The DUF5675 domain-containing protein from an uncultured Caudovirales phage posed a problem of mixed chemistry. Its site was a stretch of β-strands bearing aliphatic and aromatic side chains, with acids and lysines close by, so a binder had to cover greasy surface while accommodating charges of both signs. All structures and binding effects described here were predicted by computation, and none is an experimental finding.

Target sequence: MKDVYLFRILMEFNQSLGSLSCCGDKEVNVFKTLELGWHDNQKNISCIPSGAYKCRWTKSPLFSVNAGVDVYTYELLSVPDRGGIRIHSANYYTQLKGCIALGDAHKDINADAELDVIHSGDSVKKFAQLMEYRDFLLHII

Starting minibinder, 64 residues: NKEDILFIRELIALFIFFKAMAKKNKDKKEVKKLFKKQFKKIVKENKKETEEVYKFKKIMLKLL

A model of the two together, with the target as the first chain:
């Protein structure tokens, strides 16, 4: 099972900026992450606790209903007091309720002085392909 | 400033990741090659090609 590392490099009141590192085939891939700020693991308000989480490629009920077709993302399993925590595409912290957004750069794209993630859809697709849609262990530090 | 903090912490995160990778991978030479590649990319993206950053890279390589 692969080990993936998310480093929360700057935790702010509204959001946390991070760097996600993983090994593919003889190369290291680094992605940028966006999460909510830490607010005592409160549902819909906080990022999740630091620690190690098994991640599995599962069907997202919410995204599947919204799309009208089955949509799969990586889900973080056994998150204390939380369900449905996923690595998915998003650009802004206001689009998150505890999930992890993935991109290839941090950039302020909506002029609100908060750094965002860009190219999130492509990054999530690339990441899933690198993980071969298999279970992995995510270390959030 | 915020950009400098993010830059320094990203380099430290990279080092911690590669330290873990080196523990699992017997080919230390290949691990150091990959570290140099990613370090260079981060430095270039942040436009921080300075002598002090180069010295920091050398220290990190010794510690891998």

The binder laid its first helix across the strands. In the middle, its Ala13 and Ile16 rested on target Phe7, its Phe17 sat among target Tyr5, Phe7, Ser21, Cys22 and Val28, and its Phe18 and Met21 also met Val28. Binder Leu6 and Arg9 covered target Ile9, while binder Lys2, Glu10 and Lys24 formed salt bridges with target Glu12, Lys32 and Asp3, respectively. From the second helix, Gln38 hydrogen-bonded to the backbone of target Val28. This design served as the first lead.

## Step 1: Ala13 and Phe17

A13M and F17M together had a strongly negative predicted effect. The original residues had both lain against target Phe7, but with the methionines the binder could no longer be placed reliably. Crowding at 13 or loss of the ring at 17 could each have been responsible.

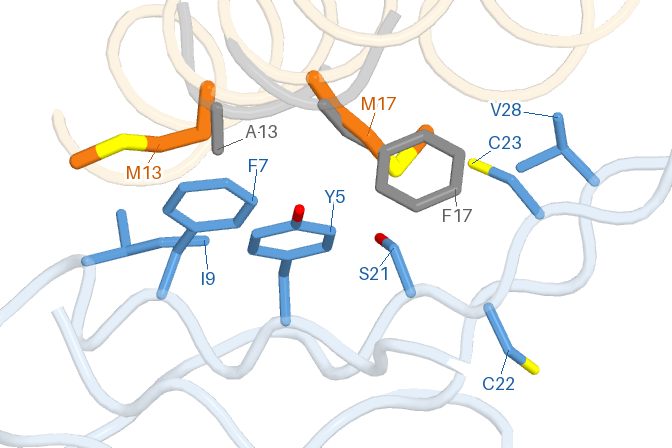
A13M and F17M near target Tyr5, Phe7 and Val28, with old side chains in gray, new ones in orange and target residues in blue. Throughout, dashed lines are the polar contacts of just the one model drawn; only those that persist from model to model count as bonds in the text.

## Step 2: Leu34

For L34M, in the second helix, the predicted effect was neutral. Leucine had only grazed target Lys26, Glu27 and Val28, whereas methionine settled against Lys26 and Glu27. Closer contact with these charged residues apparently added little, and leucine stayed.

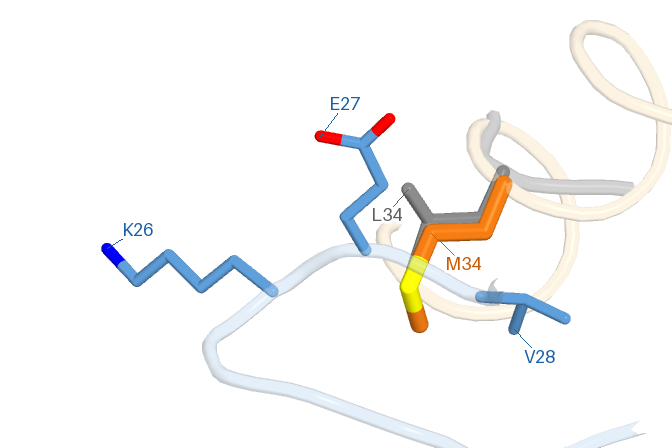
L34M beside target Lys26, Glu27 and Val28.

## Step 3: Lys2 and Glu10

The predicted effect of K2E with E10N was strongly negative. Binder Glu2 still touched target Leu10, but put a negative charge beside target Glu12, its former salt-bridge partner. Binder Asn10 met target Ile9 and offered target Lys32 a hydrogen bond in place of an ion pair. Poorer charge matching was the likely cause, though the share of each substitution was unknown.

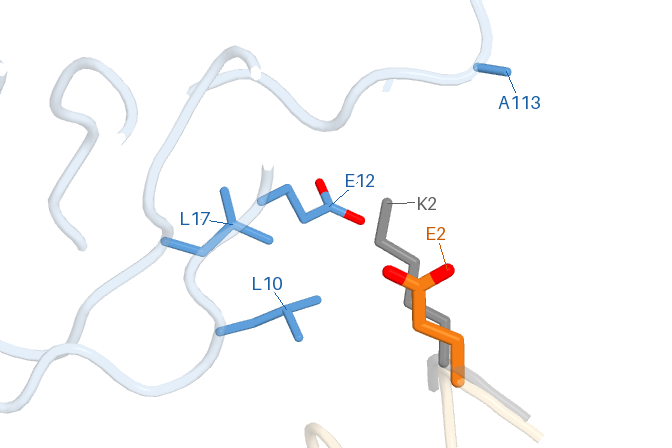
K2E beside target Leu10 and Glu12.

## Step 4: Arg9 and Leu34

Pairing R9Y with L34I gave a negative predicted effect. Tyrosine stayed against target Ile9 but lacked arginine's hydrogen bond to that residue's backbone. Isoleucine, like the leucine before it, merely brushed target Lys26 and Val28. The cost could not be assigned to either substitution, or to the missing bond.

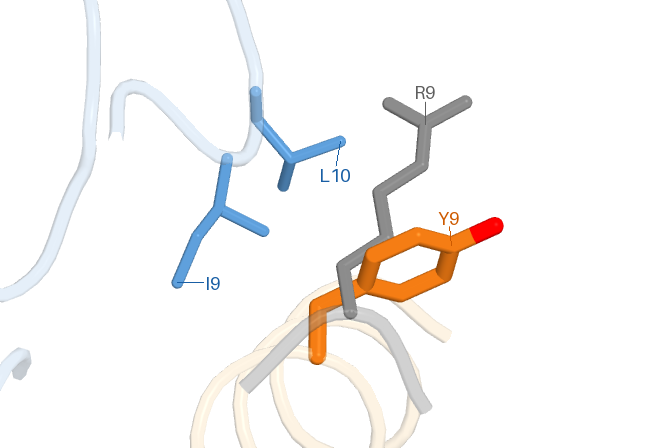
R9Y next to target Ile9 and Leu10.

## Step 5: Phe18 and Gln38

With F18V and Q38H, the predicted effect was large and negative. Binder His38 preserved both the packing and the backbone hydrogen bond at target Val28, while the short valine at 18 no longer reached that residue. This suggested a role for the phenylalanine, without excluding a cost from histidine.

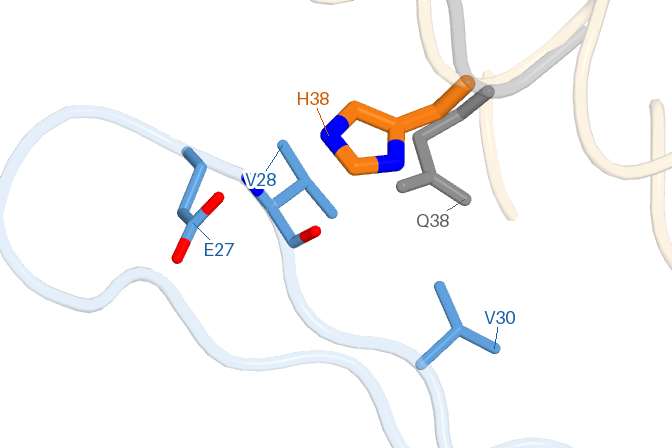
Q38H with target Glu27, Val28 and Val30.

## Step 6: Lys2

K2R was neutral in its predicted effect and was not kept. Arginine maintained the salt bridge to target Glu12, and exchanged contact with target Leu10 for a hydrogen bond to the backbone of target Ala113. Either basic side chain seemed to suit the neighbouring acid.

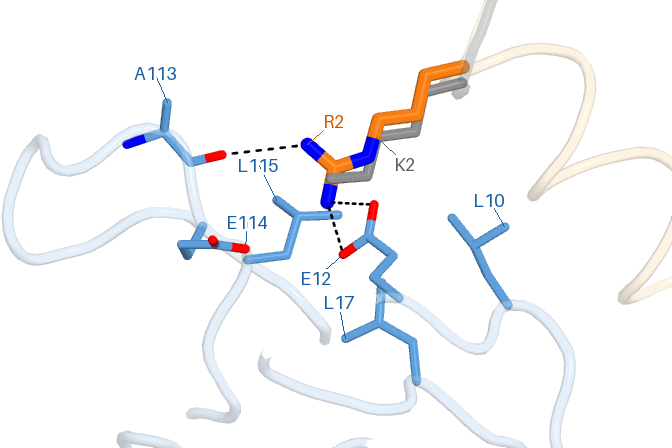
K2R among target Leu10, Glu12 and Ala113.

## Step 7: Glu3 and Asn46

E3Y and N46Y together had a positive predicted effect, and this design became the current lead. Neither original residue had made a lasting contact with the target. Binder Tyr3 now lay on target Leu115, in a loop, while binder Tyr46 skimmed target Lys32. Elsewhere, binder Lys2 gained a hydrogen bond to the backbone of target Ala113, and binder Glu45 formed a salt bridge with Lys32. Covering a leucine with an aromatic ring plausibly helped, but neither tyrosine was tested alone.

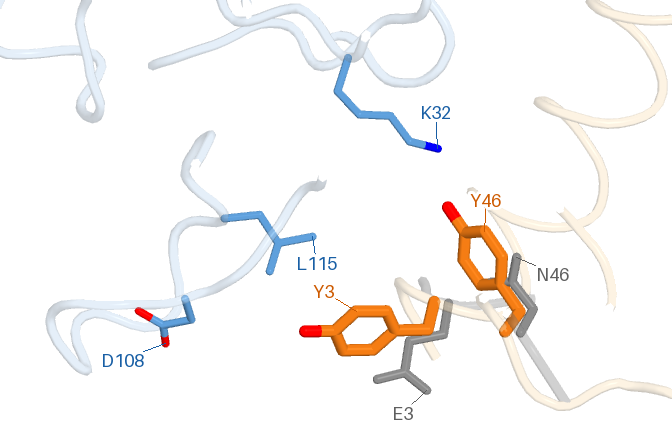
E3Y and N46Y with target Lys32, Asp108 and Leu115.

## Step 8: Ala22

On the new lead, the predicted effect of A22V was negative. Neither side chain held a contact with the target, yet binder Phe18 and Met21 came off target Val28 as binder Phe35 moved onto it. The β-branched valine may have altered how the helices sat together.

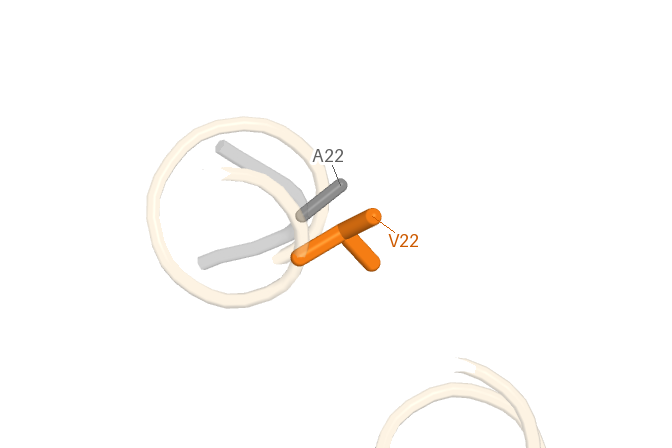
A22V, with no target residue near enough to be drawn.

## Step 9: Ala13 and Lys24

Combining A13W with K24E produced a strongly negative predicted effect. Tryptophan reached target Ile141 as well as Phe7, but binder Ile16 left Phe7, and binder Phe17 lost target Cys22 and Val28. The charge reversal at 24 also removed the salt bridge to target Asp3. Either disruption could have mattered.

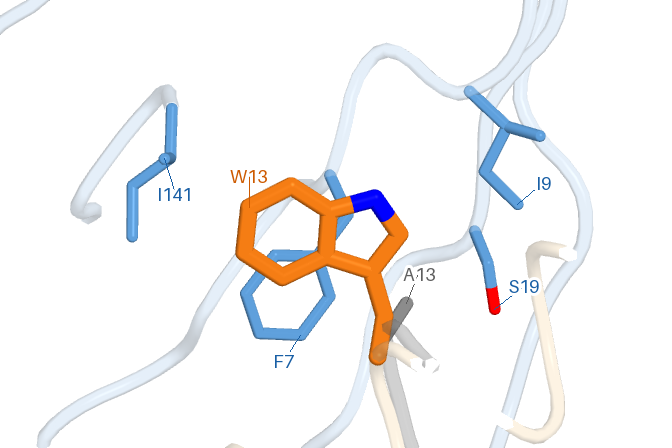
A13W near target Phe7, Ile9 and Ile141.

## Step 10: Ala13

For A13L alone, the predicted effect was strongly negative. Leucine touched target Ile9 in addition to Phe7, but binder Ile16, Phe17 and Met21 lost their respective contacts with target Phe7, Cys22 and Val28. Taken with the methionine and tryptophan variants, this implied that a small residue at 13 let the helix lie close to the strands, and that a larger one propped its neighbours away.

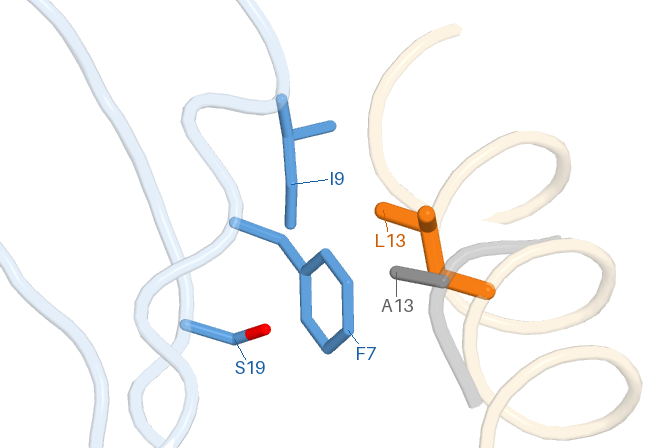
A13L against target Phe7, Ile9 and Ser19.

## Step 11: Glu10

The substitution E10D had a negative predicted effect. Aspartate still paired with target Lys32 but, being a methylene shorter, no longer rested on target Ile9. Glutamate therefore seemed to supply useful reach as well as charge, both of which the earlier asparagine had lacked.

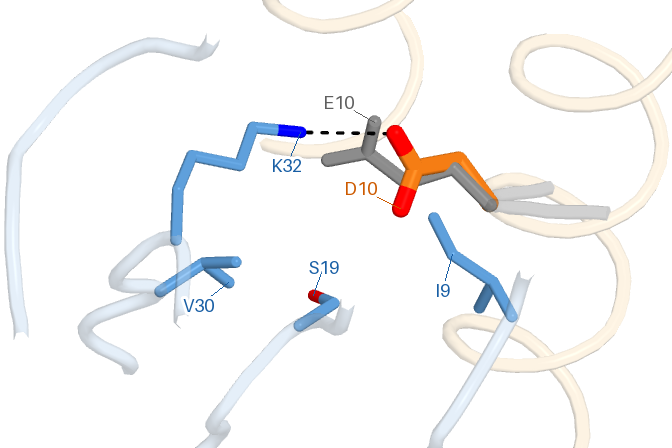
E10D with target Ile9, Ser19 and Lys32.

## Step 12: Arg9 and Gln38

When R9W was combined with Q38Y, the predicted effect was negative. Tryptophan lay on target Ile9 without arginine's backbone hydrogen bond, while tyrosine reproduced glutamine's contacts with target Val28. Binder Leu6 shifted from target Leu10 to Ile9 and His106. Added bulk at either substituted position might have been the trouble.

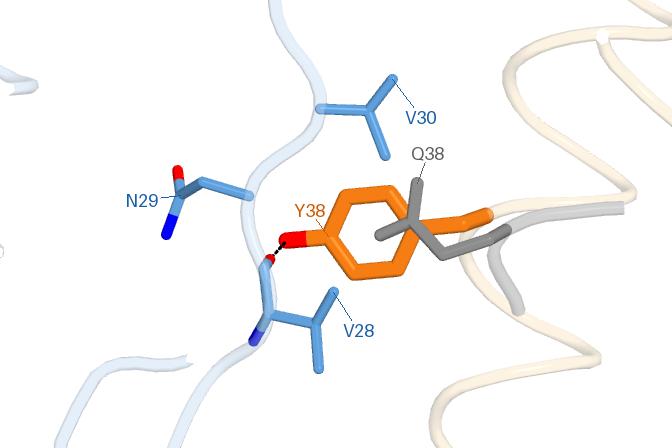
Q38Y alongside target Val28, Asn29 and Val30.

## Step 13: Phe18 and Gln38

F18L with Q38F brought a large negative predicted effect. Leucine hardly reached target Val28, where the ring had been seated. Binder Phe38 covered target Val28 and Val30, but its side chain could not make glutamine's hydrogen bond to the backbone. As in step 5, a smaller residue at 18 came with a ring at 38, leaving their effects entangled.

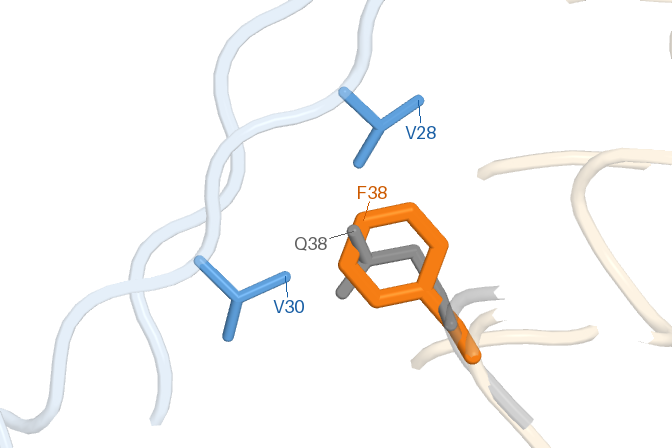
Q38F beside target Val28 and Val30.

## Step 14: Phe17

The predicted effect of F17H was strongly negative. Histidine kept contact with target Tyr5, Ser21 and Cys22, and even hydrogen-bonded to Ser21, but it lost Phe7 and Val28. A new polar bond apparently could not replace a larger, nonpolar ring spanning this hydrophobic patch.

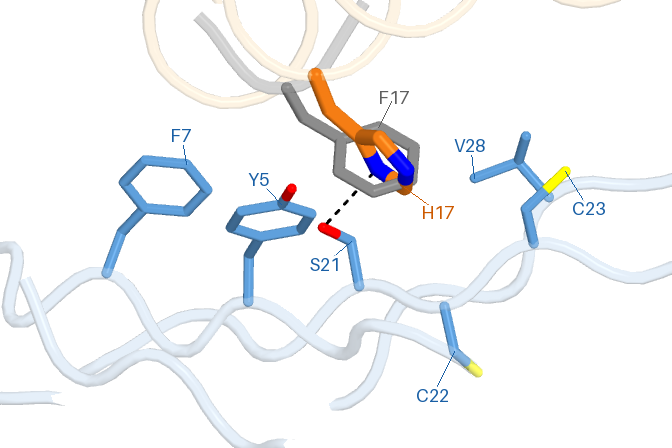
F17H among target Tyr5, Phe7, Ser21 and Val28.

## Step 15: Leu14 and Gln38

L14M and Q38F were strongly negative in their joint predicted effect. Position 14 had no stable contact with the target before or after, and binder Phe38 again gave up the backbone hydrogen bond while lying on target Val28 and Val30. Its presence in step 13 as well cast suspicion on Q38F, although methionine could have disturbed the binder internally.

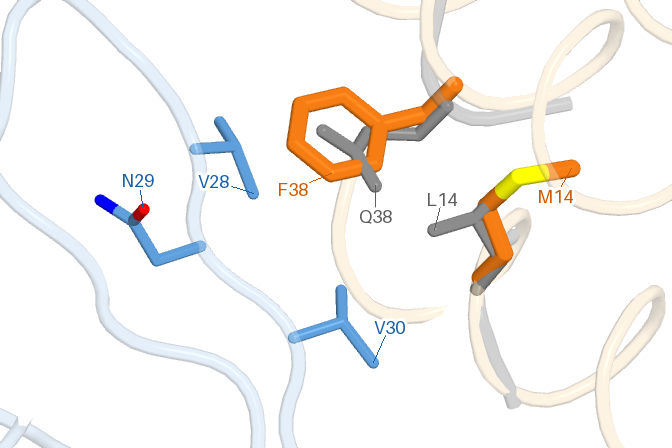
L14M and Q38F with target Val28, Asn29 and Val30.

## Step 16: Arg9

R9G gave a positive predicted effect and joined the two tyrosines in the current lead. Glycine lost the hydrogen bond to the backbone of target Ile9 and made only glancing contact there. Meanwhile binder Ile5 settled on target Leu10, and binder Leu6 moved from Leu10 to target Ile9 and His106.

Removing bulk may have let this end of the helix seat better, which would also fit the results with tyrosine and tryptophan at 9. Leu6 had made the same move in step 12, however, so that shift alone did not explain the gain.

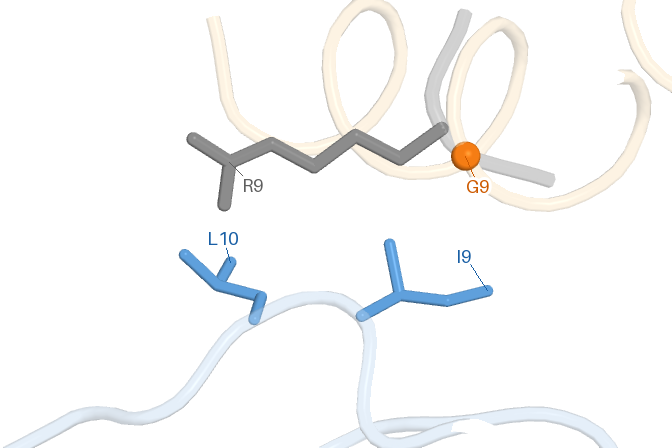
R9G next to target Ile9 and Leu10.

## Step 17: Lys2

Repeated on this lead, K2R again had a neutral predicted effect, and lysine stayed. Both side chains lay against target Leu10 and Leu115, paired with Glu12 and hydrogen-bonded to the backbone of Ala113. A long, positively charged side chain seemed sufficient.

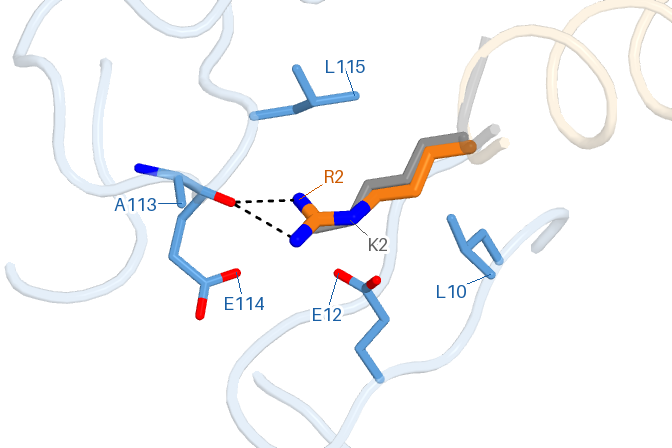
K2R with target Leu10, Glu12, Ala113 and Leu115.

## Step 18: Glu30 and Gln38

For E30K with Q38A, the predicted effect was negligible, and the current lead stood. Binder position 30 stayed clear of the target with either charge. Binder Gln38, which by now only rested on target Val30, lost that contact as alanine, while binder Lys37 gained a salt bridge to target Glu27. Glutamine thus looked dispensable in this lead, unless the new ion pair masked its loss.

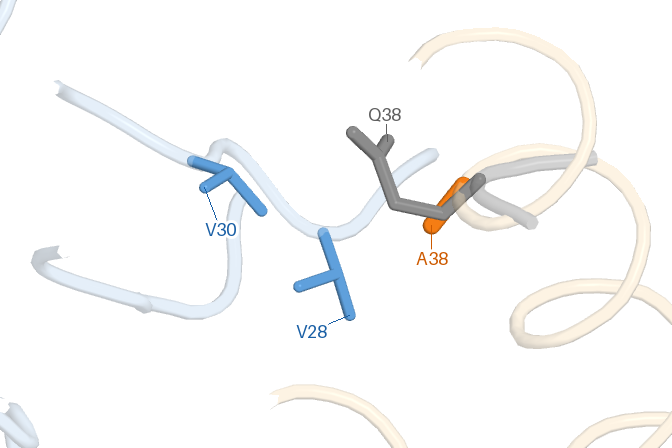
Q38A near target Val28 and Val30.

## What the predictions favored

The best design came from step 16 and carried E3Y, R9G and N46Y. Relative to the start, their combined predicted effect was strongly positive, and the interface was modelled with confidence.

Final sequence: NKYDILFIGELIALFIFFKAMAKKNKDKKEVKKLFKKQFKKIVKEYKKETEEVYKFKKIMLKLL

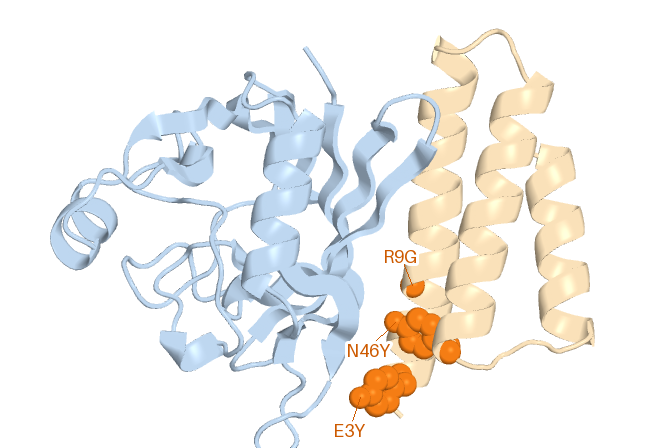
The final complex, with the target in pale blue, the binder in pale orange and the substitutions E3Y, R9G and N46Y as orange spheres.

The predictions favored a helix lying close along the strands, with a small alanine at binder position 13 over target Phe7 and a phenylalanine at 17 spanning target Tyr5, Phe7 and Val28. Binder Ile16, Phe18 and Met21 completed this hydrophobic centre. Toward the N-terminus, glycine was preferred at 9, with binder Ile5 and Leu6 covering target Leu10 and Ile9. The tyrosines at 3 and 46 were favored as a pair, the former resting on target Leu115.

Around that centre, the favored designs matched the target's charges: lysine or arginine at 2 for target Glu12, glutamates at 10 and 45 for target Lys32, and lysine at 24 for target Asp3.

Single substitutions argued against a larger residue at 13, a polar ring at 17, a shorter acid at 10 and valine at 22. Less certainly, because they came only in pairs, the predictions also disfavored acids at 2 or 24, a smaller side chain at 18, and aromatic rings at 9 or 38.